# A helical minibinder on the barrel strands of transferrin-binding protein B

The starting design was a 74-residue minibinder that laid its first and third helices across the strands of its target, a *Haemophilus* protein containing a transferrin-binding protein B C-lobe/N-lobe beta-barrel domain.

Target sequence: MAGVIQYSGYAAHLYNTVPRNPGVDKVVPGKVDINVDFGTKKLAGKIVATDNYQFGADSVVNLSADVKGNKFEGSLNGTSTEGAFYGKDAAELTGYYVNPDKKYLGVYGASKQ

Starting binder: MSEEQRMLVAGLFAIRKLLTEDLTPEEREREAERAVERIYERPFKRRSEEEREKLEGAYEGLRDLIMKVAREPR

Computed backbone of the complex, before any changes:
Amino acid sequence: MAGVIQYSGYAAHLYNTVPRNPGVDKVVPGKVDINVDFGTKKLAGKIVATDNYQFGADSVVNLSADVKGNKFEGSLNGTSTEGAFYGKDAAELTGYYVNPDKKYLGVYGASKQ
Amino acid sequence: MSEEQRMLVAGLFAIRKLLTEDLTPEEREREAERAVERIYERPFKRRSEEEREKLEGAYEGLRDLIMKVAREPR
């Protein structure tokens, strides 16, 4: 009973940057790195913008979730996330996250390393 | 832009629409089904067997997320 599995992949991040300009959204490409401990049923992730982009005021999005069966969900500092594992031996995972207070939303997909 | 990134962006806009627009349940289901169809059609052509297996997993994940959000509005 153990094993921390690392997943890496991509994210697309959207944030509503200016209340004075409703509907003007920017999609920011990101990179996701996730560690899943299937023994403790814990998932921890980190999403950063790639290269010359930024996630508005935030430099990073941190994720925390509990794994239950083939799914995961949780929250950390106002950012909720949920998703599931897919493929042979949980080869892939896909999820989304949202923070209503900071007004961002993102989607990520990652593959086992 | 890679196919995985293109799928992620398409999924992101679908989920944003479902979370932010005032849609009826029927409209939400239709939007979700439309988005899932568009995400599926392009990534599976001209790929190696291993790349297709990888994309298939990402597709299943995005499909399930989009449909879940459509059926459980906030």

On binder helix 1, Leu8 rested against target Tyr10, Ala11, Val107 and Tyr108, while Leu12 covered target Ala12 to Leu14 and Leu105 to Val107. On helix 3, Leu65 and Val69 met target Tyr96. Salt bridges joined binder Arg16 to target Asp25 and binder Lys68 to target Glu82.

All structures and binding outcomes here were computed, not measured. Each round changed only the binder and was compared with the reference, the best design up to that point.

## Round 1

With glutamine in place of Leu12 and glycine in place of Lys68, the design ranked worse and could not be placed reliably. A polar amide replaced a nonpolar contact, and the salt bridge to target Glu82 was removed; either may have mattered.

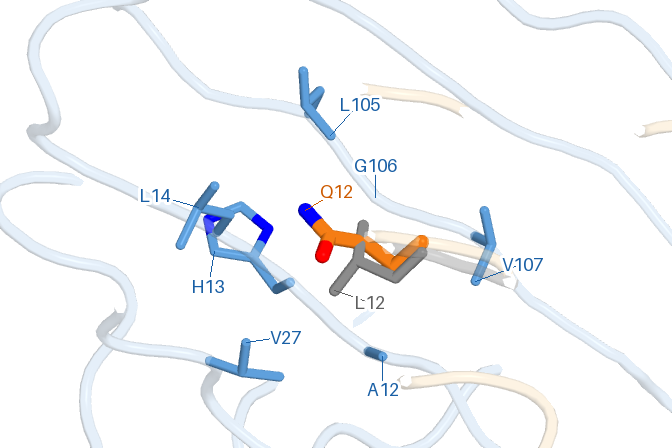
Glutamine in place of Leu12 near target Leu14 and Val107, with the old side chain gray, the new one orange and target residues blue. In every panel, a dashed line is a polar contact in that particular model; the text goes by what most predictions agree on, which may be fewer bonds.

## Round 2

Phenylalanine in place of Leu12 and alanine in place of Asp64 made predicted affinity fall sharply. No dependable pose emerged. The ring may have been too bulky for leucine's site, while alanine shortened a side chain that had met target Tyr86.

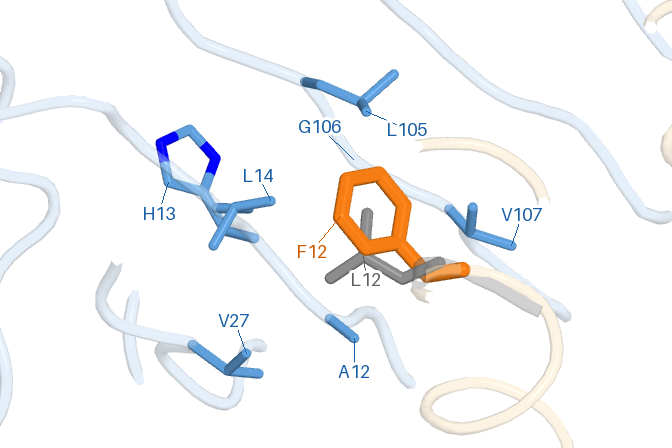
Phenylalanine in place of Leu12, laid onto the earlier pose, near target Leu14 and Val107.

## Round 3

Arginine in place of Glu60 was predicted to bind better, and this design became the reference. Glutamate had leaned on target Tyr86, whereas arginine found no lasting partner, so direct contacts did not explain the gain.

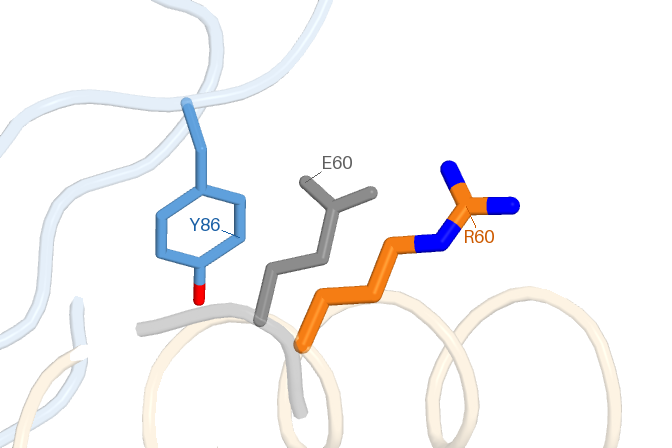
Arginine in place of Glu60, with target Tyr86.

## Round 4

Leucine in place of Arg16, with phenylalanine in place of Val69, was predicted to destabilize the complex. Leucine kept arginine's contact with target Leu14 but lost Leu105, the hydrogen bond to Thr17 and the salt bridge to Asp25. Position 69 still met target Tyr96. The losses may have outweighed new helix 3 contacts with target Tyr86 and Thr94.

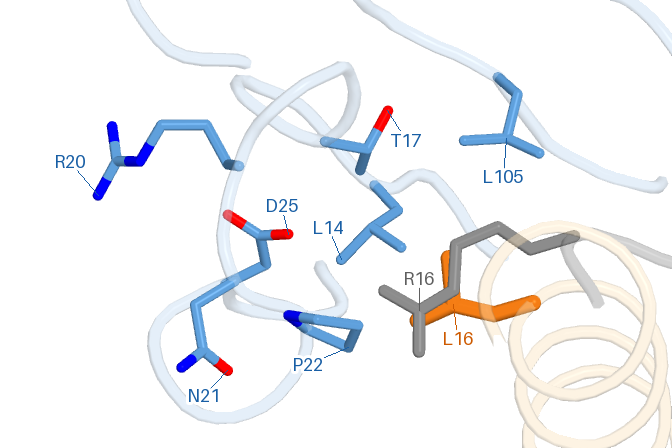
Leucine in place of Arg16, with target Leu14, Thr17, Asp25 and Leu105.

## Round 5

A design with histidine in place of Arg16 and tyrosine in place of Lys68 ranked far worse. Its placement was uncertain, plausibly because two largely neutral rings could not reproduce the salt bridges to target Asp25 and Glu82.

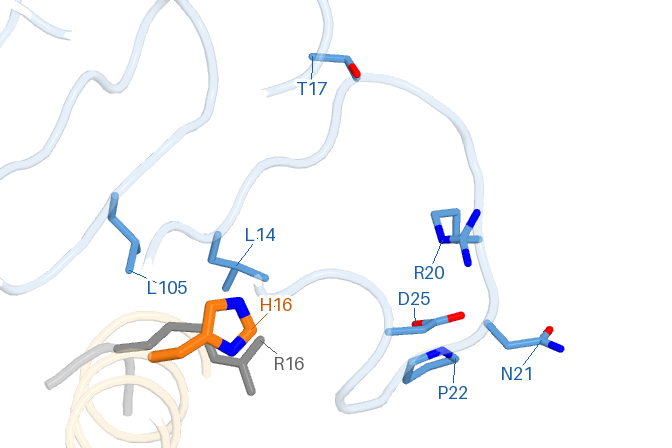
Histidine in place of Arg16, with target Leu14, Thr17 and Asp25.

## Round 6

Tryptophan in place of Leu12 and aspartate in place of Phe13 were predicted to destabilize the complex greatly. No convincing arrangement was found. Tryptophan probably crowded the strands, and aspartate put negative charge where phenylalanine had touched target Val27 and the acidic Asp25.

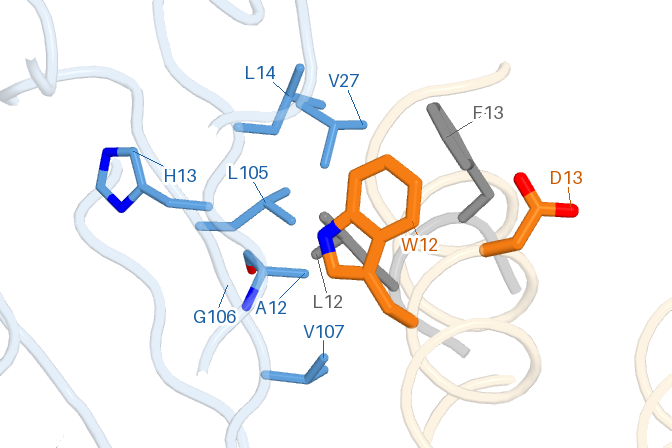
Tryptophan in place of Leu12 and aspartate in place of Phe13, with target Leu14 and Val27.

## Round 7

With proline in place of Leu8 and lysine in place of Leu12, predicted affinity fell steeply. The binder had no well-defined position. Both leucines had covered broad stretches of the target strands; proline tends to break helices, and lysine's charge is costly to bury.

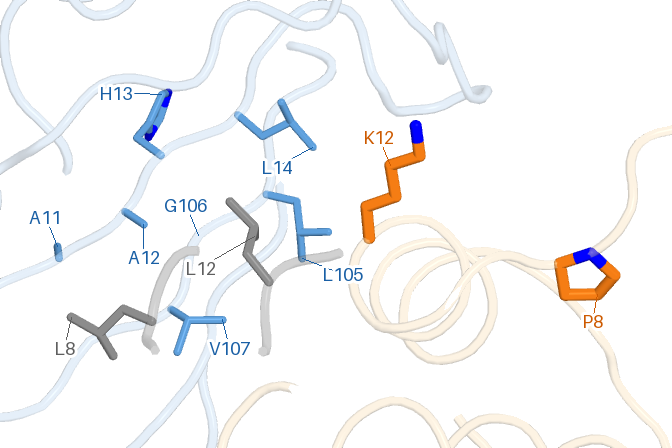
Proline in place of Leu8 and lysine in place of Leu12, laid onto the earlier pose, near target Ala11, Leu14 and Val107.

## Round 8

Phenylalanine in place of Leu19 and tyrosine in place of Leu65 gave a design predicted to bind far worse. Both leucines had touched target Tyr96. The lack of a reliable pose suggested that this region could not accommodate the two larger rings together.

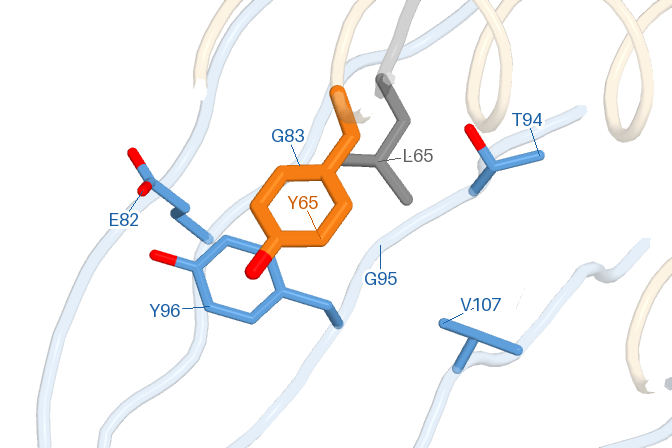
Tyrosine in place of Leu65, with target Thr94, Gly95 and Tyr96.

## Round 9

Tyrosine in place of Val9, paired with tryptophan in place of Leu65, ranked far worse. Valine had met target Val27, and leucine had lain over target Gly95 and Tyr96. Excess bulk was again a possible cause, though the new pose was too uncertain to interpret.

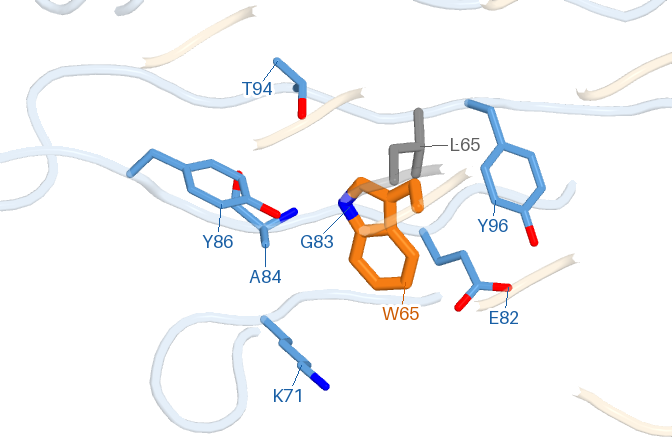
Tryptophan in place of Leu65, with target Glu82, Tyr86 and Tyr96.

## Round 10

Glycine in place of Ala58 and glutamate in place of Leu62 lowered predicted affinity greatly. Leucine had grazed target Thr94 and Val107; glutamate reached only Thr94. Glycine gained a backbone hydrogen bond to target Glu92, but binder Gln5 lost its bond to target Ala11. Charge in a nonpolar position or a more flexible helix could have been responsible.

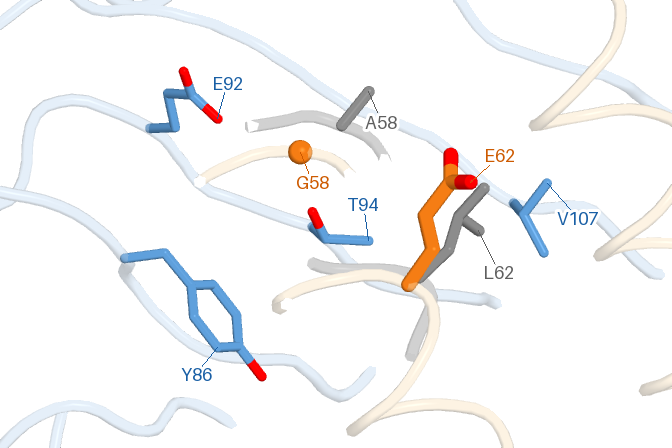
Glycine in place of Ala58 and glutamate in place of Leu62, with target Glu92, Thr94 and Val107.

## Round 11

Glutamate in place of Gln5, leucine in place of Phe13 and isoleucine in place of Val69 were together predicted to stabilize the complex, and all were carried forward. Position 5 exchanged its hydrogen bond to the backbone of target Ala11 for contact with Tyr10. Leu13 only brushed target Val27, and Ile69 stayed against target Tyr96.

Elsewhere, binder Glu4 reached target Tyr10, while Arg60 touched target Tyr86 and Asp64 hydrogen-bonded to it. Fuller engagement of these tyrosines may have helped, but no single change could be credited.

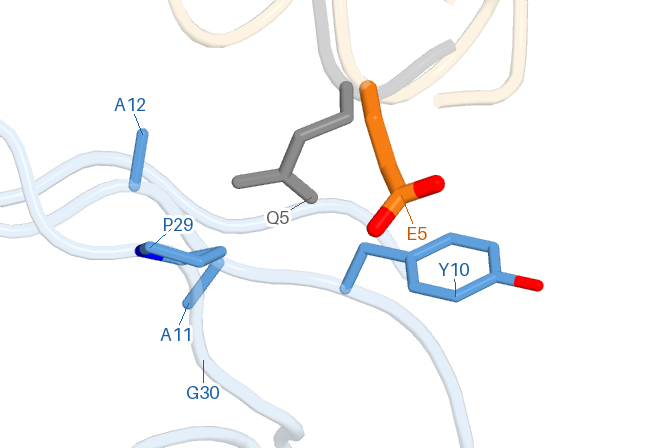
Glutamate in place of Gln5, with target Tyr10 and Ala11.

## Round 12

Histidine in place of Leu62 ranked far worse. It pressed more closely on target Thr94 but lost leucine's light touch on Val107, while binder Ala58 gained a backbone hydrogen bond to target Glu92. As with glutamate earlier, a polar group seemed ill suited to this position.

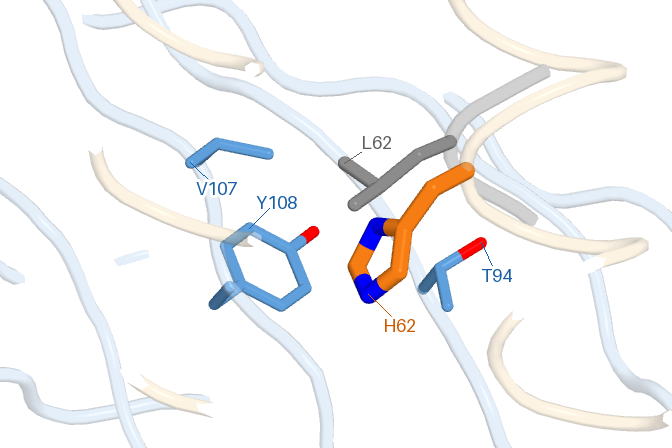
Histidine in place of Leu62, with target Thr94, Val107 and Tyr108.

## Round 13

Alanine in place of Leu13 and isoleucine in place of Leu65 left predicted affinity about unchanged, and the reference stood. Isoleucine preserved the contacts with target Thr94, Gly95 and Tyr96. Alanine gave up a marginal contact with target Val27, which appeared dispensable.

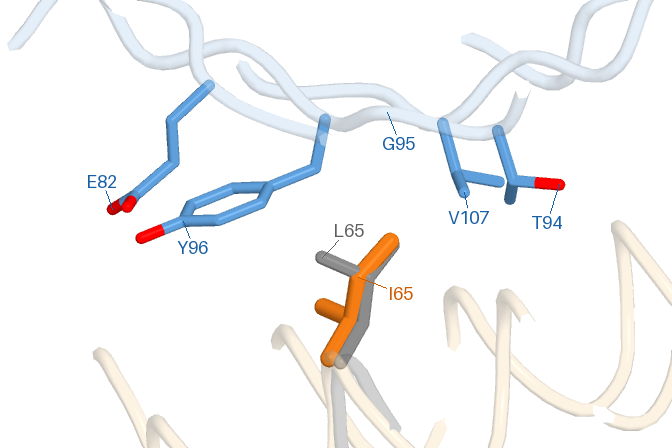
Isoleucine in place of Leu65, with target Thr94, Gly95 and Tyr96.

## Round 14

With glutamate in place of Arg38 and threonine in place of Ala58, predicted affinity rose, giving a new reference. Threonine lightly touched target Thr94 as well as Glu92, which alanine had already skimmed. Position 38, on helix 2, had no persistent target contact before or after. These small differences left the cause unclear.

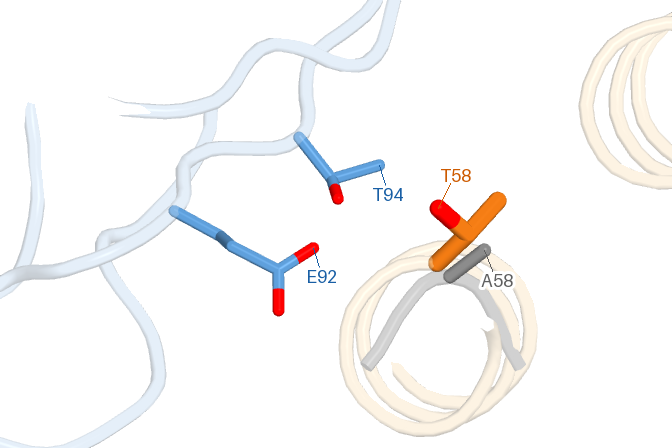
Threonine in place of Ala58, with target Glu92 and Thr94.

## Round 15

The design carrying serine in place of Arg16 and isoleucine in place of Asp64 was predicted to bind far worse. Serine kept contact with target Leu105 but not Leu14, and binder Leu19 lost target Leu105. Isoleucine still met target Tyr86 but could not hydrogen-bond to it. Shorter reach and the missing bond may both have contributed.

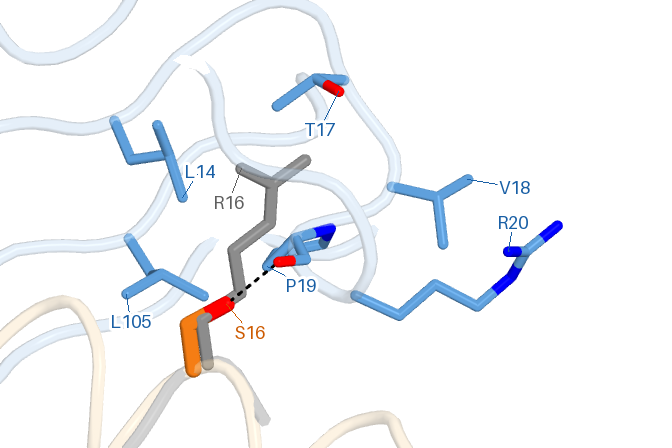
Serine in place of Arg16, with target Leu14 and Leu105.

## Round 16

Glycine in place of Ser2 and proline in place of Lys68 ranked worse. The salt bridge to target Glu82 vanished, and binder positions 2 and 4 lost touch with target Tyr10. Binder Glu72 no longer sat near the like-charged Glu82, but that relief apparently did not compensate. Proline may also have distorted helix 3.

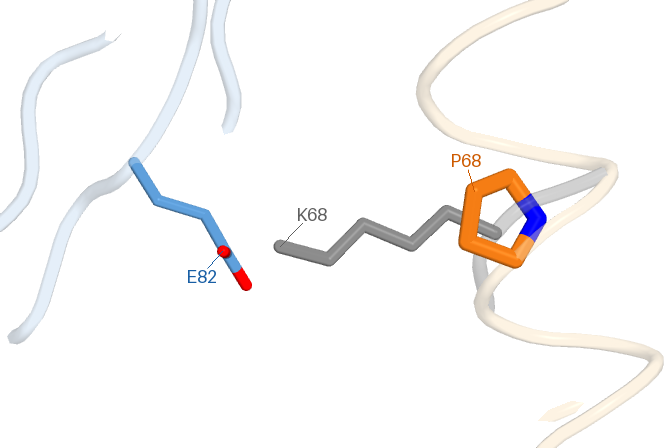
Proline in place of Lys68, with target Glu82.

## Round 17

Phenylalanine in place of both Leu8 and Gly61 was predicted to destabilize the complex severely. The binder adopted a different pose: Phe8 moved to the patch around target Leu14 and Leu105, while Phe61 took over target Tyr10 and Ala11. Glycine had lain just against target Tyr86 and Thr94, where there was probably no room for a ring.

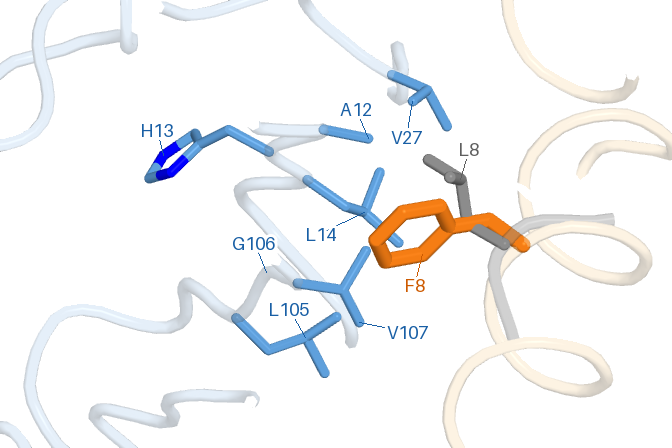
Phenylalanine in place of Leu8, with the old binder laid onto the new pose, near target Leu14, Val27 and Leu105.

## Round 18

Leucine in place of Glu4 and phenylalanine in place of Pro43 ranked better, and both entered the reference. Position 4 stayed against target Tyr10, whose ring may favor a nonpolar neighbor. Neither residue at position 43 held a target contact, though removing proline could have steadied helix 2. The two effects were not separated.

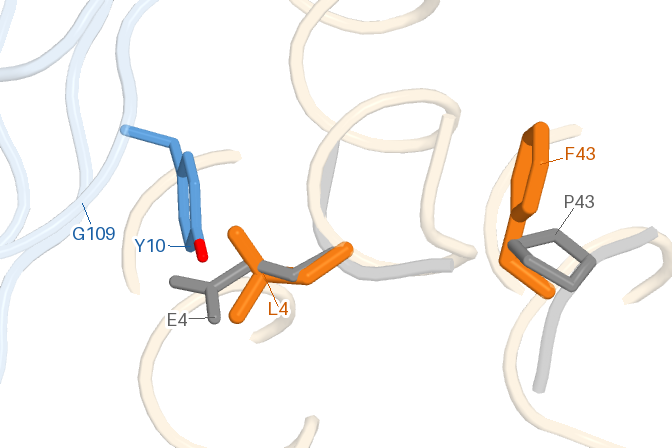
Leucine in place of Glu4 and phenylalanine in place of Pro43, with target Tyr10 and Gly109.

## Round 19

With alanine in place of Leu8 and leucine in place of Ile69, predicted affinity dropped sharply. Alanine retained target Tyr10 but lost Ala11, Val107 and Tyr108, whereas position 69 still met target Tyr96. The lost packing was the likelier cause, and a new hydrogen bond from binder Thr58 to target Tyr10 did not offset it.

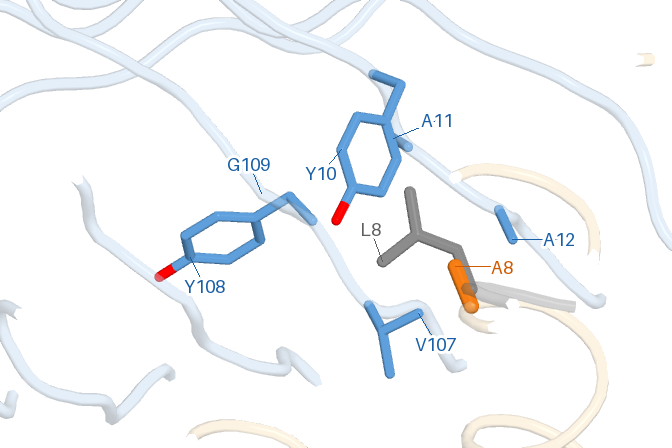
Alanine in place of Leu8, with target Tyr10, Ala11, Val107 and Tyr108.

## The final design

The best design came from round 18 and ranked far better than the start, with a confidently predicted interface. It had acquired Leu4, Glu5, Leu13, Glu38, Phe43, Thr58, Arg60 and Ile69.

Final binder: MSELERMLVAGLLAIRKLLTEDLTPEEREREAERAVEEIYERFFKRRSEEEREKLEGTYRGLRDLIMKIAREPR

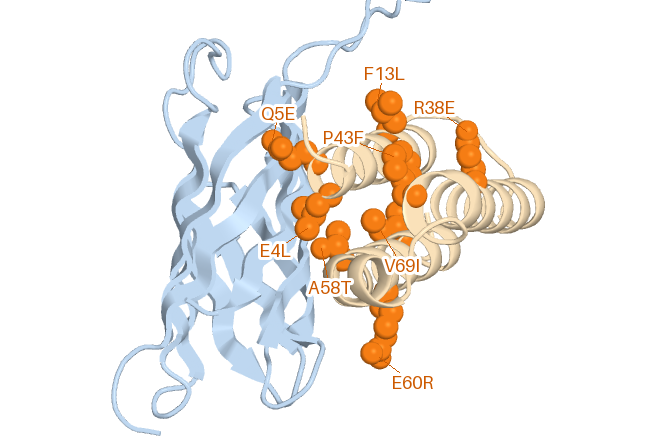
The final complex, with the target pale blue, the binder pale orange and side chains that differ from the start as orange spheres.

## What this target wants from a binder

The predictions favored medium-sized aliphatic side chains against the strands: binder Leu8 on target Tyr10, Ala11, Val107 and Tyr108, Leu12 around target Leu14 and Gly106, and Leu62 by target Val107. Leucine or isoleucine at binder position 65 suited target Gly95 and Tyr96.

Around this core, they favored keeping binder Arg16 near target Leu14 and Asp25, Lys68 paired with target Glu82, and Asp64 hydrogen-bonded to target Tyr86. Gains came from changes at the rim or outside the interface, including arginine at 60 and combinations that placed Leu4 and Glu5 beside target Tyr10.

Designs ranked worse when they carried aromatic rings at binder positions 8, 12, 61 or 65, polar groups at 12 or 62, alanine at 8, proline in a contacting helix, or replacements for Arg16 or Lys68. Most of these changes came in pairs, so the individual preferences remain inferences. Overall, the predictions favored preserving the leucine-rich face and its flanking charges while varying the edges.